Q: The target is the chi subunit of DNA polymerase III from Gammaproteobacteria.

Target sequence: MTQEISFISAGEDEKEAISFLLKFVEEKFLELGSSPQNKINLRCNDAAQANELDQKLWDDLDEVFLAHKISNDTKIPSCPVEISYPGIKVKNDFSTLINLNPKLPPDYQDYDAVFQIVIKDNASLQNQARESFKQCKIDGFDPTYIN

Starting binder: SDDDDEEDEKIIEDLLKEFDDIMKEIKKSDDSKEVLKIIKEFAIKLLKIYKKSKSKKVKKVIRDLVFKLMDYIQKNFDVEENEGARDVLKVLFF

Structure prediction before any mutation:
């Protein structure tokens, strides 16, 4: 059962939101530690964005390798951070969802923690975030909003 | 450009040879703490080269080696029961 749902304002556009996201993923991985139970699903929009995030997680973190893969890559063993997007199968063994996609997945309640990334300068995306926030309340959760 | 390619190929050749030498050494060892130390030291070296390199070819080789090291630890250690193996995986991927 989900213990934490946070909606986080991250940047004025997608580029800034991705920059925030990379640092946020690193921070959450460090907080959770390296236990096999502490896995992060980084959910994005599509295959093209997944490939962008995959490359940036290798290149743009200042001081670390952060183990990750796109979740449907069967050649790479399970990673503590796995990138997903609608249409690929994701194992049900993640404790944390960090969602860049404007829609929450239908199974968001299966994660211990959910972080919805919200991009500030797009009215449509902000409306979707507001609707998702309301839906979490209807579903019986108490989400928070972080600027 | 030809000089850059030759330098990159030398780096790749040296890394692959070092990886092969390390794999031979750890397969002979029955000291799991020493094995994990050797892997950790090589992973730190890989990270340093990765961050300095501007070569896509060098970076790709390093990514492949990181995954091979991760696969070795996951197959040869009980990660759920071995704190040392978990700590090295954290360094490899941290």
């Amino acid at each position: 059962m989900t213990q934490e749902i946070s909606f986080i304002s991250a940047g004025e556009d997608e580029k800034e939101a991705i920059s925030f996201l990379l640092k946020f993923v690193e921070e959450k991985f460090l907080e959770l530690g390296s236990s096999p139970q502490n896995k992060i699903n980084l959910r994005c929009n599509d295959a093209a964005q997944a490939n962008e995030l995959d490359q940036k997680l290798w290149d743009d973190l200042d001081e670390v390798f952060l183990a990750h893969k796109i979740s449907n890559d069967t050649k790479i063993p399970s990673c503590p951070v796995e990138i997903s997007y609608p249409g690929i199968k994701v194992k049900n063994d993640f404790s944390t969802l960090i969602n860049l996609n404007p829609k929450l997945p239908p199974d968001y309640q299966d994660y211990d923690a959910v972080f919805q990334i919200v991009i500030k300068d797009n009215a449509s995306l902000q409306n979707q975030a507001r609707e998702s926030f309301k839906q979490c309340k209807i579903d019986g959760f108490d989400p928070t909003y972080i600027n | 450009s030809d000089d850059d390619d030759e330098e990159d190929e030398k780096i790749i050749e040296d890394l692959l040879k070092e990886f092969d030498d390390i794999m031979k050494e750890i397969k002979k060892s029955d000291d799991s703490k020493e094995v994990l130390k050797i892997i950790k030291e090589f992973a730190i070296k890989l990270l340093k080269i990765y961050k300095k390199s501007k070569s896509k070819k060098v970076k790709k080789v390093i990514r492949d080696l990181v995954f091979k090291l991760m696969d070795y630890i996951q197959k040869n250690f009980d990660v759920e029961e071995n704190e040392g193996a978990r700590d090295v995986l954290k360094v490899l991927f941290f």

A: All structures and binding effects here come from computation rather than measurement.

Q: What do the binder mutations L47F, V66A and F67S do?

A: They are predicted to weaken binding. In the template, the best design so far, L47 in helix 2 and V66 in helix 3 pack against the target's F65, while F67 meets its W58 and I76. The variant cannot be placed reliably. Shrinking two hydrophobic side chains may be the cost, but the three effects cannot be separated.

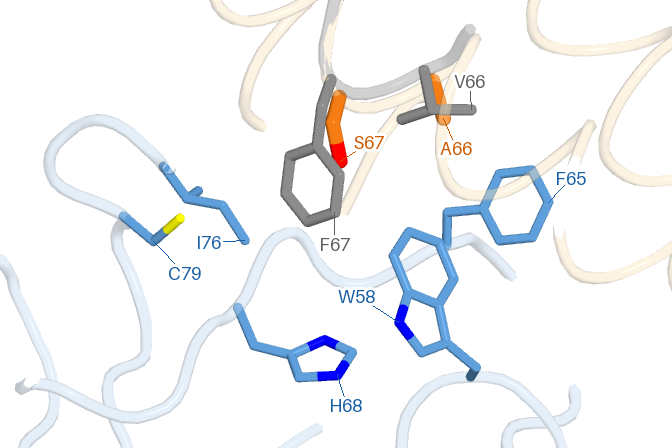
Binder F67S and V66A near target W58, F65 and I76, with old side chains gray, new ones orange and target residues blue. These views use one predicted model apiece and draw its polar contacts as dashes; some don't hold up in repeat predictions, and the text doesn't count them.

Q: And R63G with E80A?

A: Predicted binding is essentially unchanged, so the template stays. Glycine in helix 3 only grazes the target's W58, where R63 rested, and loop residue 80 loses its faint touch on the target's P36. Neither original side chain seems essential.

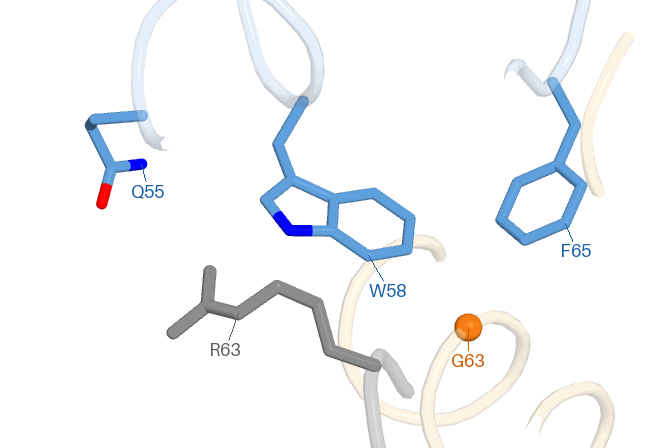
Binder R63G beside target Q55, W58 and F65.

Q: How about L47N and F93K?

A: This variant underperforms in silico. L47 lay against the target's F65, and F93, in helix 4, against its A67. No trustworthy pose emerges, though polar or charged replacements plausibly suit these nonpolar partners poorly.

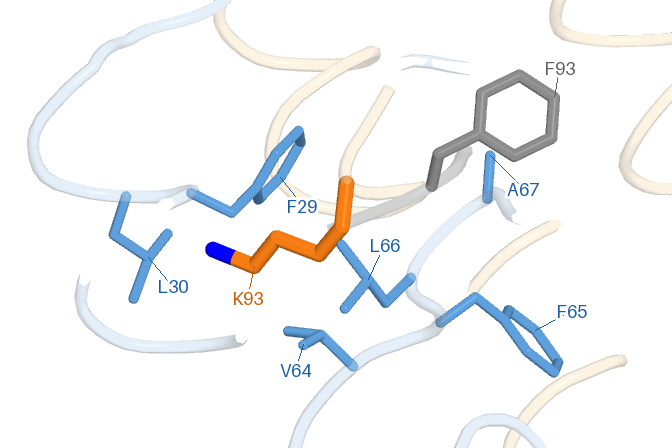
Binder F93K near target F29, F65 and A67.

Q: What happens with Y50G and F67L?

A: The variant performs on a par with the template in silico. In helix 2, Y50 gives up packing on the target's W58 and F65 and a hydrogen bond to its D59. L67 keeps the target's I76 but loses W58. The binder's I62 now packs on F65, which may partly compensate.

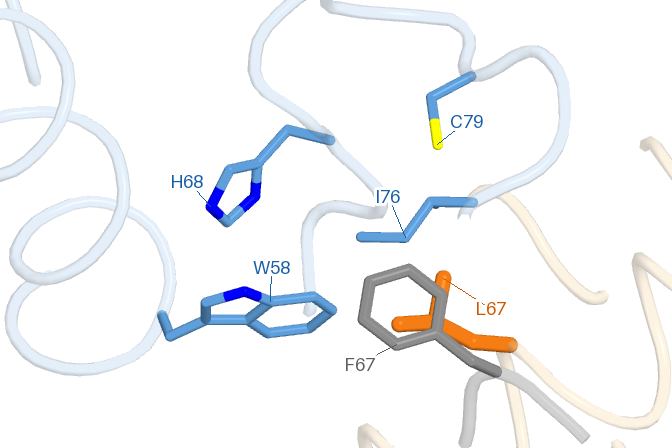
Binder F67L near target W58, I76 and C79.

Q: What about R63Y, E80H and F93Y?

A: The result is expected to be a weaker binder. The original residues met the target's W58, P36 (faintly) and A67, respectively. With the variant's placement uncertain, contacts cannot show which mutation is responsible.

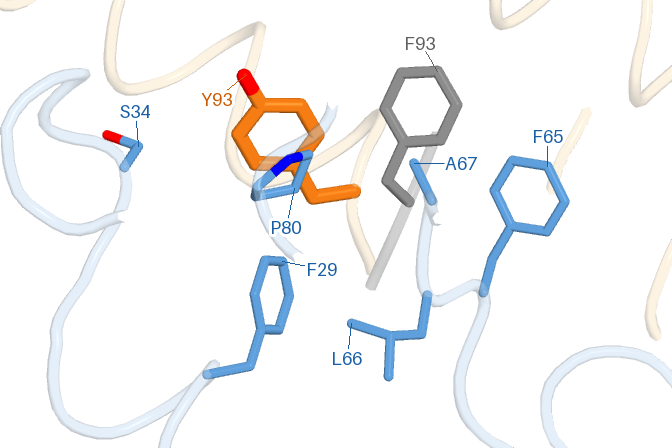
Binder F93Y near target F29, A67 and P80.

Q: And L47Y with R86K?

A: Predicted binding holds level. Y47 retains the target's F65 and adds its V64, so a larger ring can fit here. In helix 4, K86 merely brushes the target's S34, to which R86 made a backbone hydrogen bond. The template is kept.

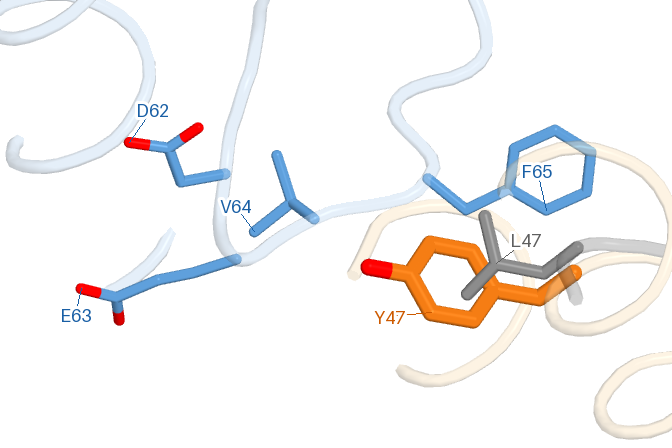
Binder L47Y beside target V64 and F65.

Q: What comes of Y50S and L92F?

A: There is no appreciable change in silico. S50 hardly reaches the target's F65 and loses tyrosine's contacts with W58 and D59, again suggesting that Y50 is dispensable. F92, in helix 4, only skims the target, much as leucine did.

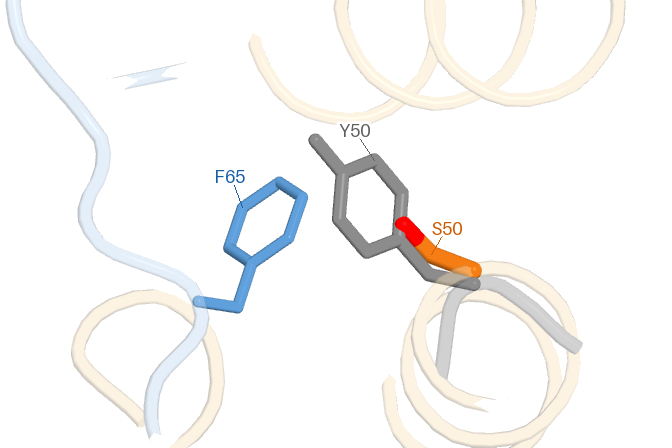
Binder Y50S near target F65, with the old binder laid onto the new pose.

Q: How do K90S and L92M fare?

A: The variant is predicted to bind much more tightly and becomes the template. In helix 4, K90 rested on the target's S34; serine keeps that contact and adds a hydrogen bond to its backbone. M92 remains marginal. Binder F67 gains the target's C79, and binder L89 and F93 gain its P36. A short polar side chain at 90 may let the helix settle closer, although this pair does not isolate it.

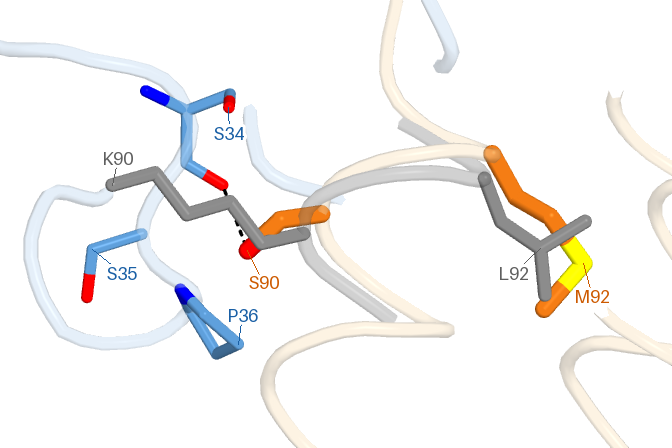
Binder K90S and L92M with target S34, S35 and P36, the old binder laid onto the new pose.

Q: On that template, what do Y50V, R86W and M92F do?

A: They are predicted to weaken binding sharply. V50 still meets the target's F65. W86 extends from the target's P36 to S34 and S35, hydrogen bonding to the S34 backbone, and F92 pairs backbones with its A67. However, binder F67, M70 and L89 lose the target's C79, P77 and P36, respectively. Added bulk may shift the binder, so new contacts need not mean a better fit.

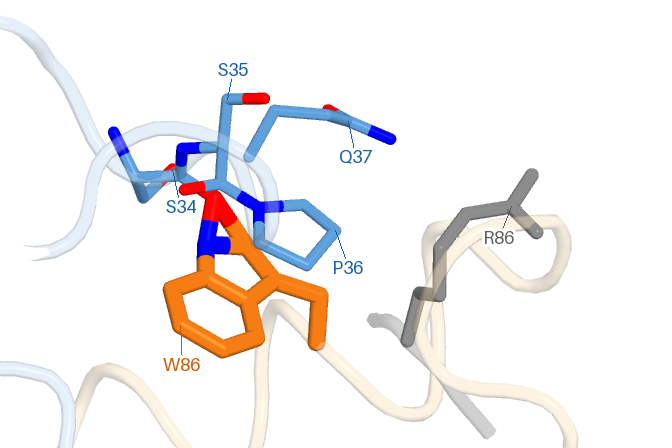
Binder R86W beside target S34, S35 and P36.

Q: And M70E, Q74V and F93V?

A: This variant underperforms badly in silico. In helix 3, M70 packed on the target's A67 and P77, and Q74 hydrogen bonded to its S78 backbone. F93 covered the target's F29, P36 and P80 and paired backbones with A67. No dependable pose remains; a charge at 70 and a lost ring at 93 could both spoil nonpolar packing.

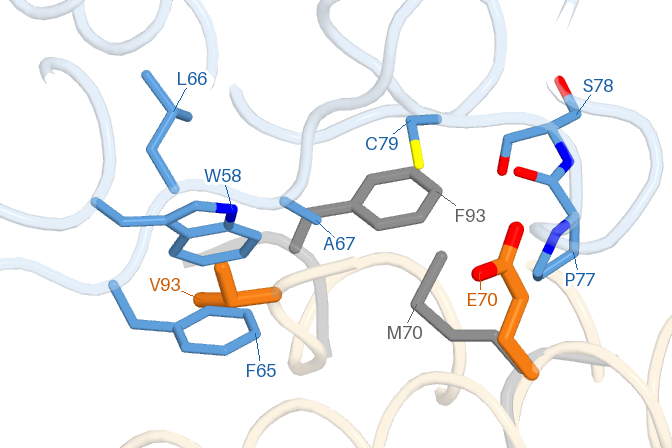
Binder F93V and M70E near target F65, A67 and P77, with the variant laid onto the earlier design's pose.

Q: What does F93Y do alone?

A: It is predicted to strengthen binding and is carried forward. Tyrosine keeps the target's F29 and P80 and the backbone bond with A67, while trading P36 for S34. The ring preserves hydrophobic packing, and its hydroxyl may suit the polar edge near S34. Its earlier poor showing may therefore reflect the accompanying mutations or the older template.

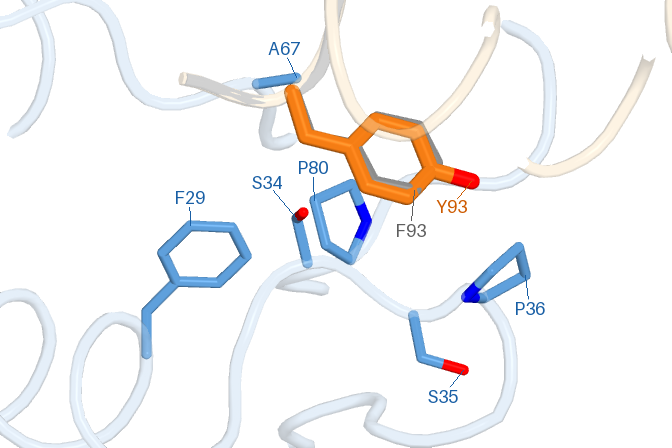
Binder F93Y among target F29, S34, A67 and P80.

Q: How about L47R, V66S and F67Y?

A: The variant is expected to be a much weaker binder. R47 and S66 still touch the target's F65, but offer that ring more polar surroundings. Y67 keeps the target's W58 and I76 and hydrogen bonds to its H68 backbone, yet loses P77 and C79. Poorer hydrophobic packing is a likely cause, with no single mutation implicated.

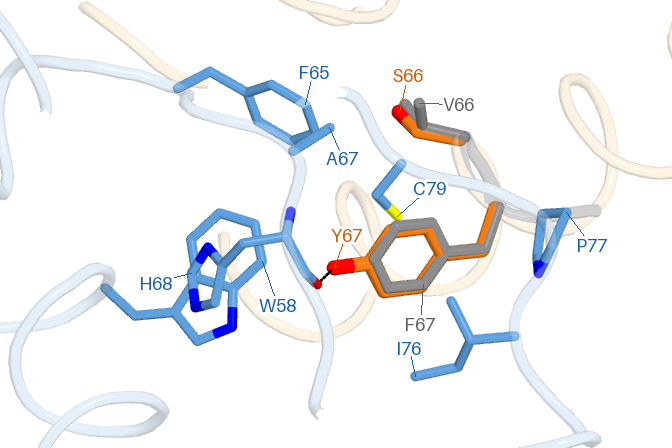
Binder F67Y and V66S near target W58, F65, H68 and I76.

Q: And R63K with Y93T?

A: This pair is predicted to bind far more weakly. K63 keeps the target's W58 and adds F65. T93 still reaches the target's F29 and P80 but loses S34 and the A67 backbone bond, while binder F94 loses the target's E26 and V64. Since glycine was tolerated at 63, the missing ring is the likelier cause, though it is not isolated.

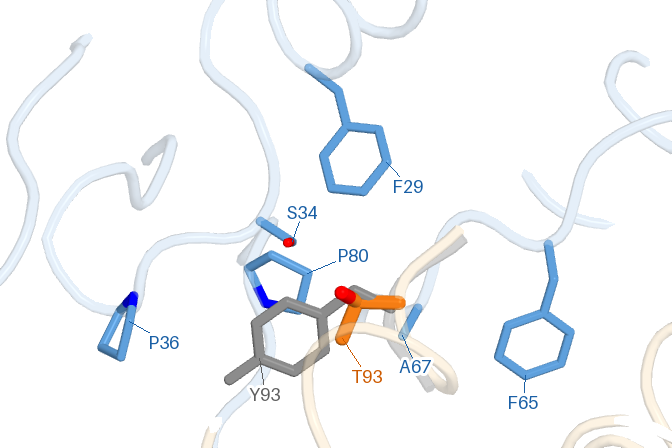
Binder Y93T near target F29, S34, A67 and P80.

Q: What about I44K and K51R?

A: They leave predicted binding about where it was and are not kept. Both sit in helix 2. Position 44 has no lasting target contact either way, and R51, like lysine, only brushes the target's E63.

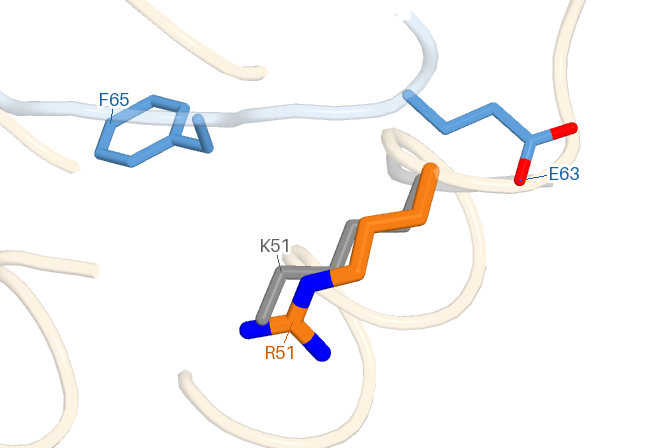
Binder K51R near target E63 and F65.

Q: What do L46M, Q74E and M92L do?

A: The variant outperforms the template in silico and replaces it. Position 46, in helix 2, makes no sustained target contact before or after. E74 loses glutamine's hydrogen bond to the target's S78 backbone and only grazes P77 and S78, while the restored L92 stays peripheral. The contacts do not explain the gain.

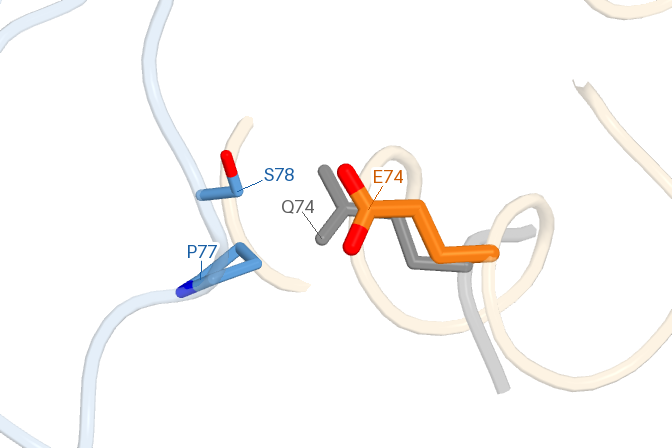
Binder Q74E beside target P77 and S78.

Q: Which design is best overall?

A: That last variant, which is predicted to bind much more tightly than the start, with a confidently modelled interface. It carries L46M, Q74E, K90S and F93Y.

Final binder: SDDDDEEDEKIIEDLLKEFDDIMKEIKKSDDSKEVLKIIKEFAIKMLKIYKKSKSKKVKKVIRDLVFKLMDYIEKNFDVEENEGARDVLSVLYF

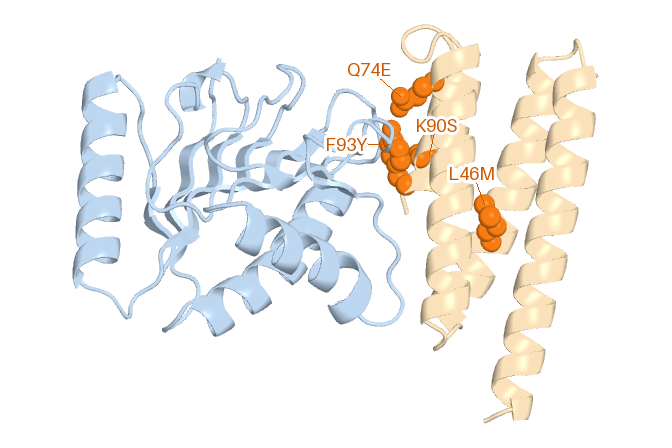
The final complex, with the target pale blue, the binder pale orange and side chains that differ from the start as orange spheres.

Q: What does this target want from a binder?

A: The predictions favor mostly hydrophobic packing. Binder L47 and V66 cover the target's F65, with tyrosine also tolerated at 47. F67, or leucine in the starting background, serves the patch around the target's I76, and M70 lies on its A67, P77 and C79.

At the binder's C-terminal end, they favor a small polar serine at 90 against the target's S34, and an aromatic ring at 93, preferably tyrosine, between its F29 and P80, with a backbone bond to A67. Binder F94, never varied, packs on the target's F29, L30 and L66.

Positions 44, 50, 51 and 92 appear more forgiving. The predictions argue against polar or charged replacements at 47, 66, 67 and 70, against losing the ring at 93, and perhaps against tryptophan at 86, although each of these warnings comes from combined mutations.